# Editing an antibody Fv against a tick 8.9 kDa family protein

The target, an 8.9 kDa family member from Rhipicephalus: MTKFRTYLVVLITATLFLAELSWQATPYKKGKCYFKGKFYEPGEKIYTKPCSIWSCIKTSSTHSYVFGKTCPLPAIRPGCKLSPTKEGIFPKCCPDILCP

The starting antibody Fv: VH: EVQLVESGGGLVQPGRSLRLSCTTSGFTFSDAFMSWFRQAPGKGLEWVGFITSFDNDDTAEYAAFVKGRFTISRDDSRSIAYLQMTSLKPEDTAVYYCSRVELEGFLHLYWGQGTLVTVSS VL: DILMTQTPLSLSVTPGQPASISCKSSQSLLLGLGRNGLYWYLQKPGQSPQLLIYEASNRVSGVPERFSGSGSGTDFTLKIRRVEAEDVGVYYCMQQLFFPLTFGQGTKVEIK

This is the structural model for those sequences.
């Protein structure tokens, strides 16, 4: 009984400590990108909603960073409007500019 | 000491071409990413693009307004970054800056003094 | 393109007074775990831009403690606790999460 409760308290405190360390620092693996809970290799493409693409770019032997792109949205002239987001992935999902 | 010096600016007619140079020293150029920025007289800053290192196949990214007209390149043997501009428009009139990207954190800590490009008849 | 909106566009400050500059982005700049792809620059008269704050809240080495950055997601603030004469210039926010990299319009800070 007593030994079991001692092990449980140690496990809980160790888990909480590790969680706090994780929150204080960006997750890291040498030469990889971290994005939304996952690690990616340089050169990988990640597609997300709404209609966006993310690229993992190697910046050194030890670091890589993720950069995003969204659909281009130029100034919309009076009388024009955007379609809804289309089916597919970036850039095919980008809205059309609908003018009379 | 890290140094960046832009050159090649001047007065040019619309539709013409111009190549800017960013001459560097005081760091390992071949490992660095290089960015170009511009600033029209009396206006705000604008990102033009950047070029990666040889280990990244010298790939480049551009702002939408310059893609297709401008090309960023590098000569690692001479430690020079270039901005080749073609089909120049009056709207391209600006001071052009190069900047070294600090790879730990992707920071633009070091900037040149700028070179003025004036596109006018 | 990510639109960056600064307010005010101009600020006239008595020496020793605080100053505050707002920057809003058209999309979240959150990278995760409290990090944001938001950067603050100062361009002093006749000089090249210099980076002051990276990832919303971190001062570049050598930047005075009177400068502080805060905010997350789409809303960010640069504060100068006590403005000094050397702080005169144009302040820009920049996002560096989405290509193309984009700046706010700038906030001109003057001493009155």
């Amino acid at each position: 009984m007593t030994k079991f409760r001692t092990y449980l308290v140690v496990l809980i405190t160790a888990t909480l400590f590790l969680a706090e360390l994780s929150w204080q620092a960006t997750p890291y693996k040498k030469g990889k990108c971290y994005f939304k809970g996952k690690f990616y290799e340089p050169g990988e493409k990640i597609y997300t909603k709404p209609c966006s693409i993310w690229s993992c770019i190697k910046t050194s032997s030890t670091h890589s960073y993720v950069f995003g792109k969204t659909c281009p949205l130029p100034a919309i002239r009076p009388g024009c409007k955007l379609s809804p987001t289309k089916e597919g992935i970036f850039p095919k999902c980008c809205p059309d500019i609908l003018c009379p | 000491e890290v140094q960046l010096v832009e050159s090649g600016g001047g007065l040019v007619q619309p539709g013409r071409s111009l190549r800017l140079s960013c001459t560097t020293s005081g760091f390992t150029f071949s490992d660095a990413f290089m960015s170009w920025f511009r600033q029209a007289p009396g206006k705000g800053l604008e990102w033009v693009g950047f070029i990666t290192s040889f280990d990244n196949d010298d790939t480049a990214e551009y702002a939408a307004f310059v893609k297709g007209r401008f090309t960023i390149s590098r000569d690692d043997s001479r430690s020079i970054a270039y901005l080749q501009m073609t089909s120049l428009k009056p709207e391209d009139t600006a001071v052009y800056y190069c900047s070294r990207v600090e790879l730990e954190g992707f920071l633009h800590l070091y900037w040149g003094q700028g070179t003025l490009v004036t596109v006018s008849s | 393109d990510i639109l960056m909106t600064q307010t005010p566009l101009s600020l006239s400050v008595t020496p020793g007074q605080p100053a505050s500059i707002s920057c809003k982005s058209s999309q979240s700049l959150l990278l995760g775990l409290g990090r944001n792809g938001l950067y603050w620059y100062l361009q002093k008269p006749g000089q090249s831009p210099q980076l002051l704050i990276y990832e919303a809240s971190n001062r570049v080495s050598g930047v005075p403690e009177r400068f502080s950055g805060s905010g997350s997601g789409t809303d960010f603030t640069l504060k100068i606790r006590r403005v000094e004469a050397e702080d005169v210039g144009v302040y820009y926010c920049m996002q560096q999460l989405f290509f193309p990299l984009t700046f706010g319009q700038g906030t001109k800070v003057e001493i009155k």

The prefixes H: and L: mark the binder's heavy and light chains, and unprefixed residues belong to the target. Numbering runs sequentially along each chain. All structures and binding effects described here were predicted by computation, and none was measured.

The site lay mostly on β-strands. In CDR-L3, L:Leu97 and L:Phe99 formed backbone hydrogen bonds with Gly68. L:Leu97 and L:Phe98 rested against Trp54, while L:Phe99 covered Ile57, Phe67 and Lys69. The heavy chain met the stretch from Ile57 to Phe67, and framework H:Glu61 formed a salt bridge with Lys69. CDR-L1 reached Thr26 and Pro27.

Each design was made from the best one so far, called the reference, and compared with it. The starting Fv was the first reference.

## Design 1: H:F33L and L:F98E

The pair H:F33L and L:F98E scored below the reference. H:Phe33 had lain against Ile57 and Thr59, and L:Phe98 against Trp54, Gly68 and Thr70. The variant could not be placed reliably, but shrinking one side chain and charging the other plausibly cost nonpolar packing.

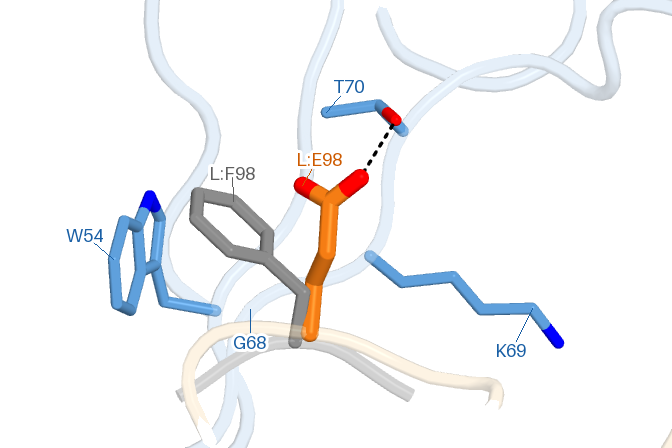
L:F98E near Trp54, Gly68 and Thr70, with the old side chain gray, the new one orange and target residues blue. Each close-up shows one of several predicted models, with close polar atoms joined by dashes; the description keeps to bonds found in a majority of the models.

## Design 2: H:G105A and H:F106N

With H:G105A and H:F106N, the modelled interaction was about unchanged, and the reference was kept. H:Gly105's backbone hydrogen bond to Tyr65 disappeared, as did H:Phe106's packing with Thr59 and Phe67. A new salt bridge between H:Asp55 and Lys58 may have compensated.

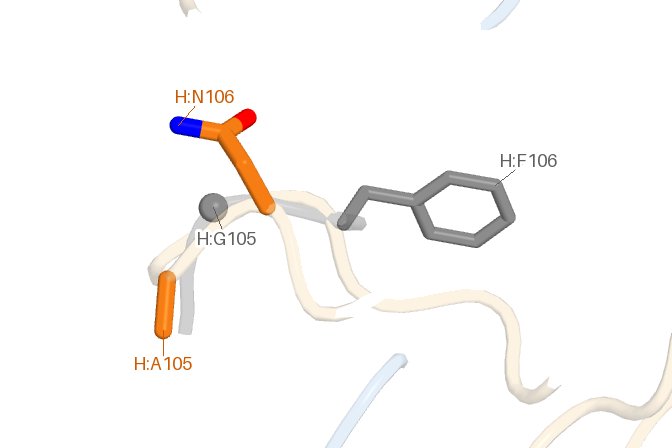
H:G105A and H:F106N, with the old binder laid onto the new pose and no target residue close enough to draw.

## Design 3: L:R35L and L:F98L

Introducing L:R35L and L:F98L was expected to hurt. No dependable pose emerged. Leucine's side chain could not reproduce the hydrogen bond from L:Arg35 to Thr26, and at L:98 it probably offered Trp54 a poorer surface than a flat ring had.

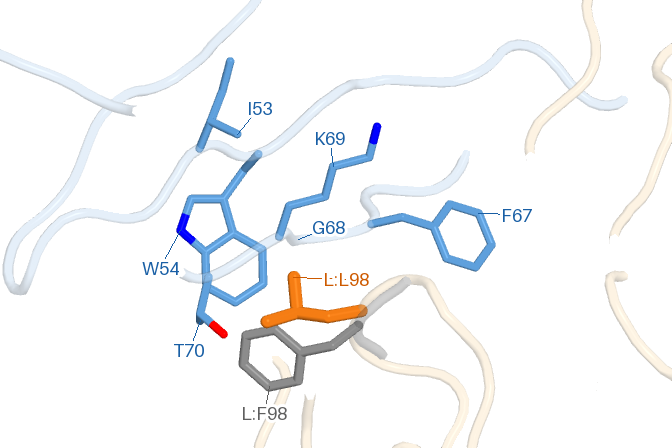
L:F98L laid onto the reference pose, near Trp54, Gly68 and Thr70.

## Design 4: L:F98Q and L:F99L

The modelled interaction got weaker with L:F98Q and L:F99L. The two rings had together spanned a patch including Trp54, Ile57 and Phe67. Losing that cover was a likely cause, although the new geometry was uncertain and neither edit was isolated.

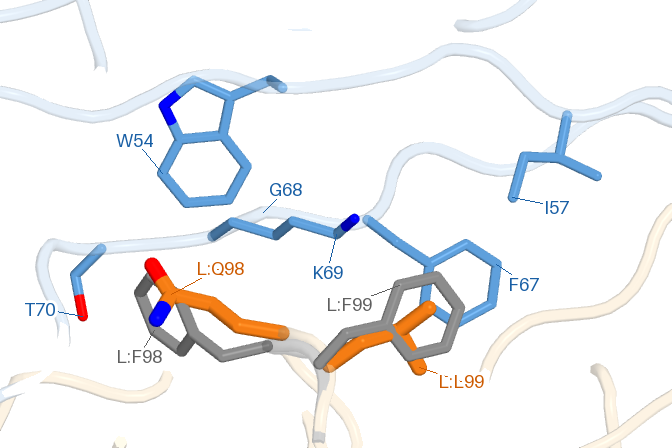
L:F98Q and L:F99L laid onto the reference pose, near Trp54, Ile57 and Phe67.

## Design 5: L:G37F and L:F99I

Together, L:G37F and L:F99I scored above the reference and were carried forward. L:Phe37 reached Tyr65, where glycine had made no lasting contact. L:Ile99 gave up Ile57 but retained Phe67, Lys69 and the backbone bond to Gly68.

Elsewhere, H:Phe50 met Phe67, and L:Leu31 met Phe35 and Trp54. This broader packing on the target's aromatic residues apparently outweighed the loss of H:Gly105's bond to Tyr65 and L:Arg35's hold on Thr26.

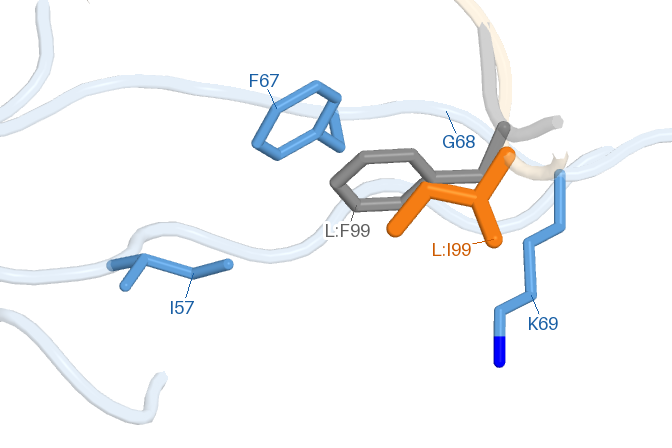
L:F99I beside Ile57, Phe67, Gly68 and Lys69.

## Design 6: L:F98Y and L:L101M

The combination of L:F98Y and L:L101M scored about level with the reference and was not adopted. Tyrosine kept the contacts with Trp54, Gly68 and Thr70, suggesting that the site had room for a hydroxyl on the ring. L:Met101 lacked leucine's contact with Phe67, at no evident net cost.

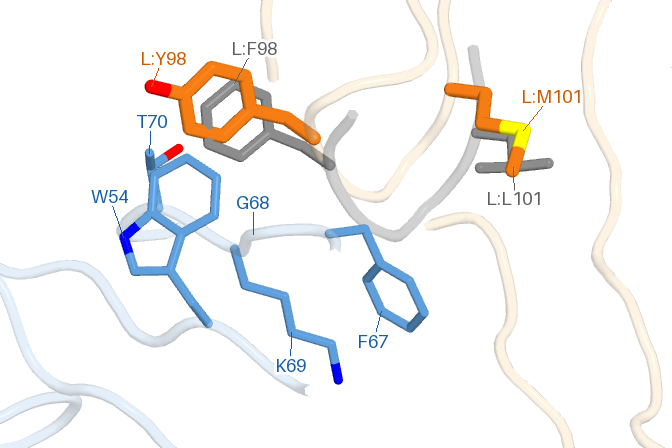
L:F98Y and L:L101M with Trp54, Phe67 and Thr70.

## Design 7: L:L31D and L:L97Y

After L:L31D and L:L97Y, the modelled interaction got much weaker, and no reliable pose remained. Both leucines had touched Trp54, and L:Leu31 also Phe35. Aspartate would be costly to bury against those rings, and tyrosine may have crowded the backbone pairing with Gly68.

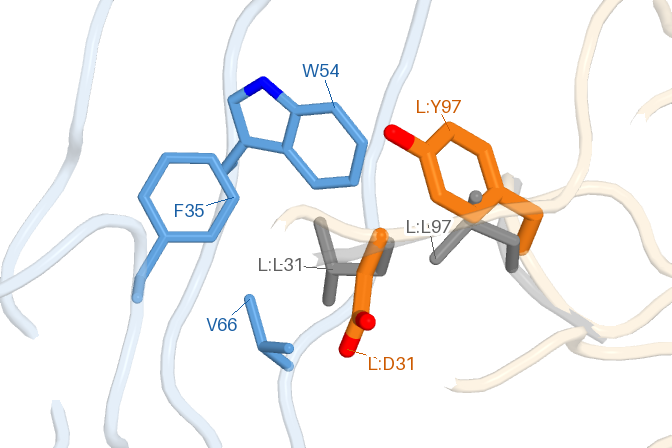
L:L31D and L:L97Y laid onto the reference pose, near Phe35, Trp54 and Val66.

## Design 8: H:F106I and L:F98H

The design carrying H:F106I and L:F98H scored below the reference. H:Phe106 had contacted Thr59, Tyr65 and Phe67, but the new contacts could not be established. Histidine, though aromatic, is smaller and more polar than phenylalanine and may have suited Trp54 less well.

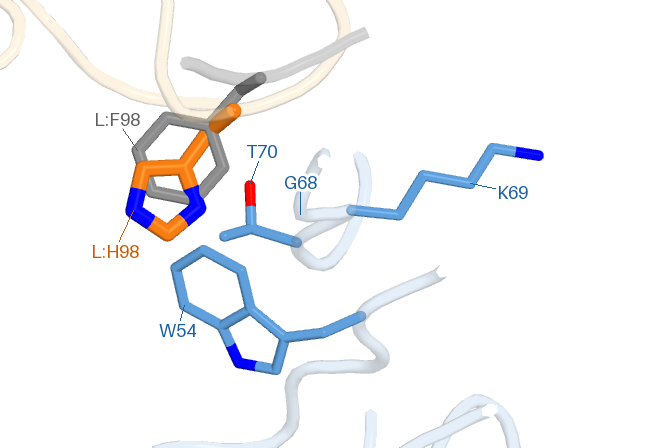
L:F98H near Trp54, Gly68, Lys69 and Thr70.

## Design 9: L:F37L and L:I99Y

The edits L:F37L and L:I99Y were expected to hurt. Both positions kept their partners, so their own contacts did not explain the result. H:Glu104 parted from His63 and L:Leu31 from Trp54, perhaps reflecting a shift in the overall fit.

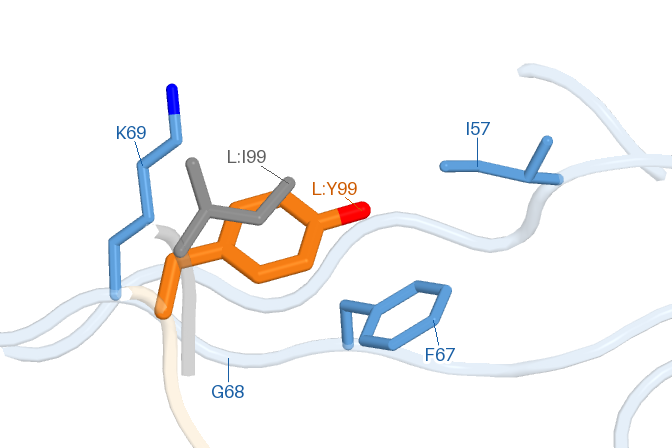
L:I99Y beside Ile57, Phe67, Gly68 and Lys69.

## Design 10: H:F106L and L:F98P

With H:F106L and L:F98P, the design scored far below the reference. Its placement on the target was unresolved. Both edits removed contacting rings, and proline may also have distorted the backbone between the two CDR-L3 residues bonded to Gly68.

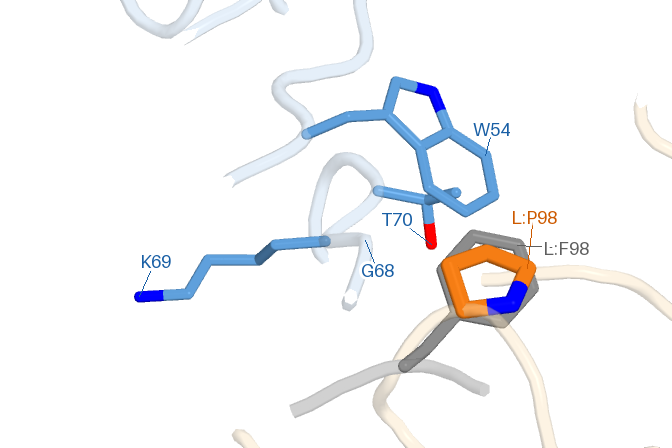
L:F98P near Trp54, Gly68, Lys69 and Thr70.

## Design 11: L:L33P and L:G34D

The modelled interaction got stronger with L:L33P and L:G34D, and this design became the reference. L:Leu33 had touched Pro27 and Tyr34, whereas proline lay against Gln24 and Thr26. L:Asp34, replacing a glycine with no stable partner, touched Gln24 and Ala25 and hydrogen-bonded to both the backbone and side chain of Thr26.

L:Arg35 also regained Thr26, although L:Leu31 left Trp54. The carboxylate probably suited the target loop's hydrogen-bond donors, while proline may have steadied CDR-L1.

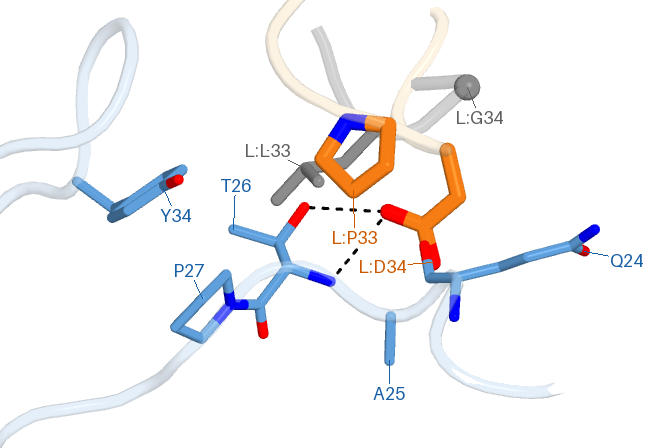
L:L33P and L:G34D with Gln24, Ala25, Thr26, Pro27 and Tyr34.

## Design 12: L:P33S and L:Q96W

Pairing L:P33S with L:Q96W was expected to hurt greatly. Serine lost proline's contacts with Gln24 and Thr26. Tryptophan still touched Phe67 but lacked the hydrogen bonds that L:Gln96 had made to Tyr65. Its bulk may also have displaced H:Phe50, which lost Phe67.

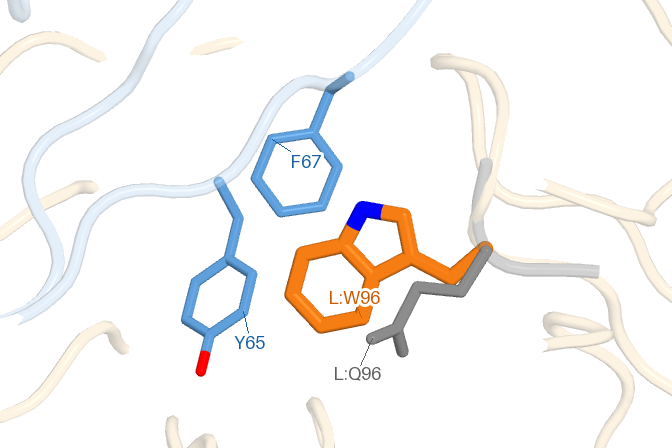
L:Q96W beside Tyr65 and Phe67.

## Design 13: H:G105Y and L:R35T

A weaker modelled interaction followed H:G105Y and L:R35T. Tyrosine only grazed Tyr65, as glycine had. L:Thr35 brushed Pro27 in place of arginine's packing on Thr26, and L:Pro33 and L:Asp34 each lost a contact with Thr26. Arginine may therefore have helped to seat its neighbours.

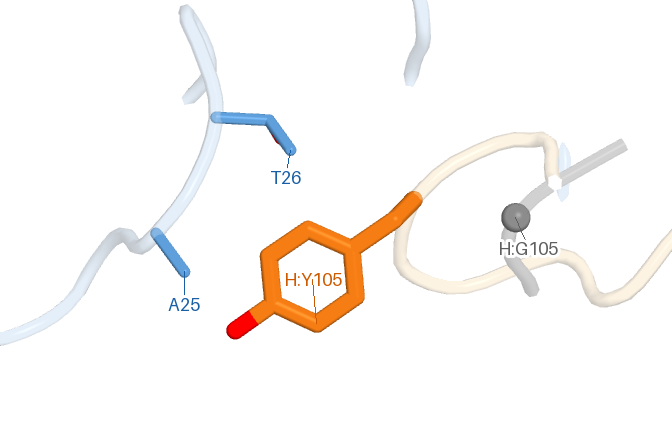
H:G105Y, with target residues Ala25 and Thr26 drawn.

## Design 14: H:L103V and H:G105R

The edits H:L103V and H:G105R were expected to help, and both entered the reference. H:Leu103 had simply leaned on Thr59. Valine kept that contact, added Ser60 and formed a backbone hydrogen bond to Thr59, while L:Pro33 gained Ala25.

The shorter, β-branched side chain may have let CDR-H3 approach the strand more closely. H:Arg105 only skimmed Tyr65, leaving its contribution unclear.

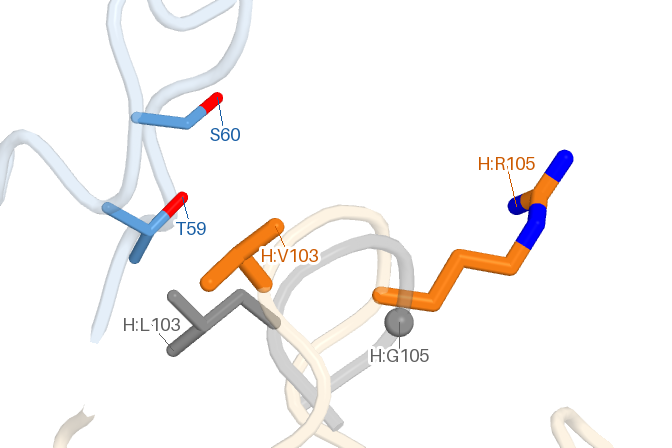
H:L103V and H:G105R with Thr59 and Ser60.

## Design 15: H:N56T and L:F98L

Combining H:N56T and L:F98L gave a design that scored below the reference. Threonine lost asparagine's hydrogen bond to the Lys58 backbone. L:Leu98 retained Trp54 and Gly68 but no longer reached Thr70. New packing between H:Phe54 and Lys58 apparently did not make up the difference.

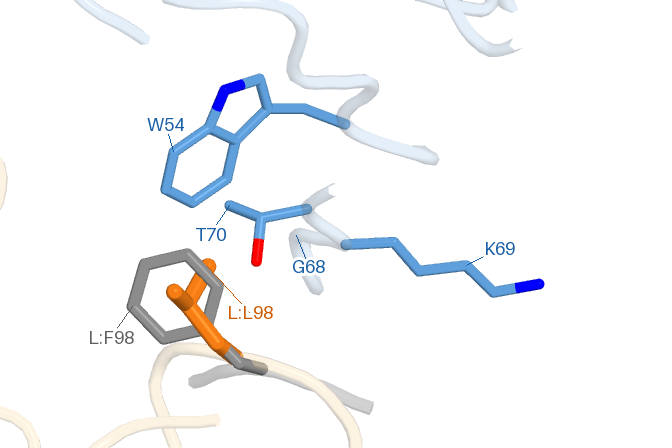
L:F98L beside Trp54, Gly68, Lys69 and Thr70.

## Design 16: L:F98S and L:I99N

The modelled interaction became far weaker with L:F98S and L:I99N. No trustworthy pose was found. Small polar side chains probably could not replace the nonpolar cover over Trp54 and Phe67, which may also have sheltered the backbone bonds to Gly68 from water.

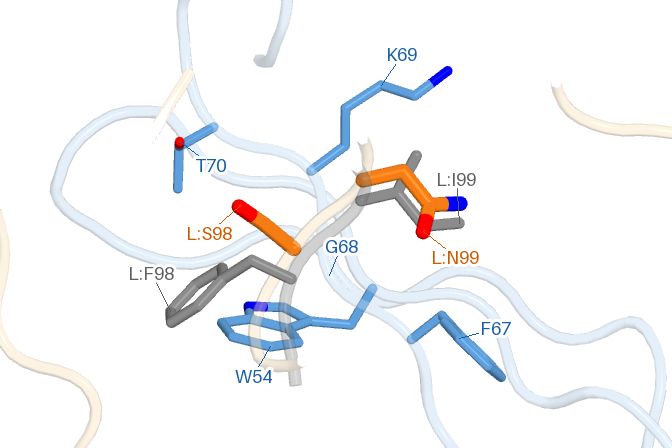
L:F98S and L:I99N near Trp54, Phe67 and Gly68.

## Design 17: L:R35N and L:L101Q

Making L:R35N and L:L101Q was expected to hurt. Asparagine lost arginine's contact with Thr26, and glutamine lost leucine's marginal one with Phe67. H:Phe50 and H:Phe106 also left Phe67, so a polar group nearby may have unsettled that aromatic cluster.

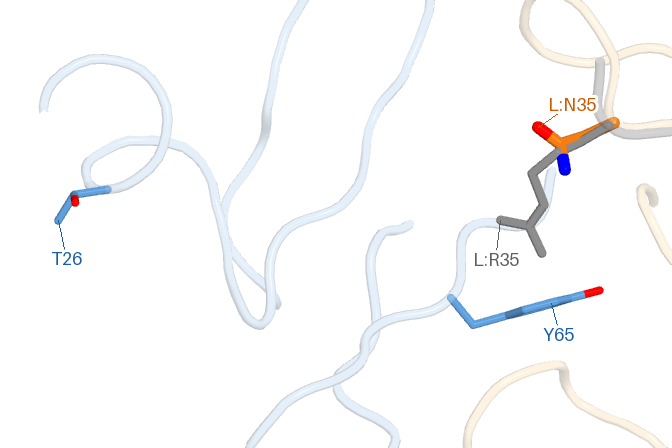
L:R35N with Thr26 and Tyr65.

## Design 18: L:D34I and L:F98E

The variant with L:D34I and L:F98E scored far below the reference. Isoleucine lost aspartate's hydrogen bonds to Thr26 and merely brushed Ser22. L:Glu98 gained a hydrogen bond to Thr70 but abandoned Trp54. That bond seemed a poor return for loosening both regions.

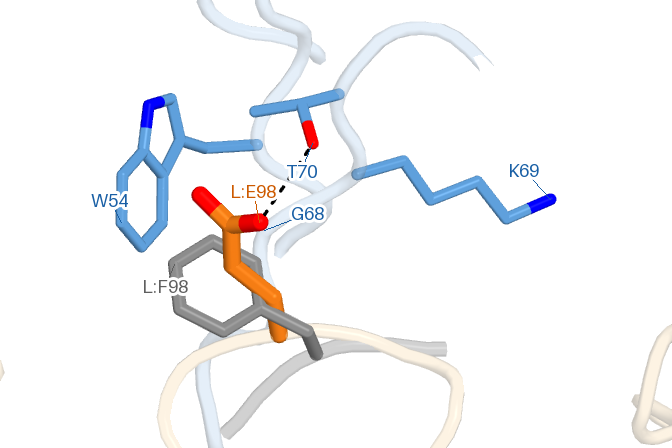
L:F98E beside Trp54, Gly68, Lys69 and Thr70.

## The resulting Fv

Design 14 was the best overall and scored far above the start, with a moderately confident predicted interface. It carried H:L103V, H:G105R, L:L33P, L:G34D, L:G37F and L:F99I.

Its sequence: VH: EVQLVESGGGLVQPGRSLRLSCTTSGFTFSDAFMSWFRQAPGKGLEWVGFITSFDNDDTAEYAAFVKGRFTISRDDSRSIAYLQMTSLKPEDTAVYYCSRVEVERFLHLYWGQGTLVTVSS VL: DILMTQTPLSLSVTPGQPASISCKSSQSLLLGPDRNFLYWYLQKPGQSPQLLIYEASNRVSGVPERFSGSGSGTDFTLKIRRVEAEDVGVYYCMQQLFIPLTFGQGTKVEIK

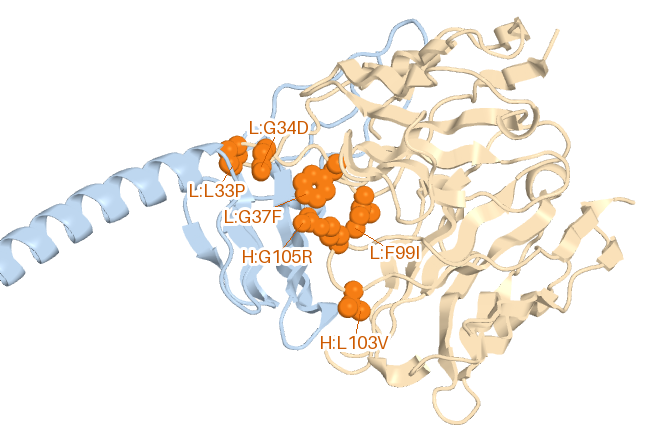
The whole final complex, with the target pale blue, the binder pale orange and side chains that differ from the start as orange spheres.

## What this target wants from a binder

The predictions favored CDR-L3 backbone pairing with Gly68, surrounded by nonpolar side chains on Trp54 and Phe67: leucine at L:97, phenylalanine or tyrosine at L:98, and isoleucine at L:99. Tyr65 was best served by a ring at L:37 and hydrogen bonds from L:Gln96, and Phe35 by L:Leu31.

Around Thr26, the preferred arrangement was L:Pro33, the hydrogen-bond acceptor L:Asp34 and the long side chain of L:Arg35. On the heavy chain, it was compact H:Val103 at Thr59, H:Phe33 on Ile57 and H:Asn56 at the Lys58 backbone. H:Phe50 and H:Glu61 made contacts but were never varied, and H:105 had little direct role in the best design.

The predictions disfavored designs that removed the six-membered ring at L:98, put polar groups at L:31 or L:99, enlarged L:96 or shortened L:35. Because the edits came in pairs, these preferences for individual positions remain inferences.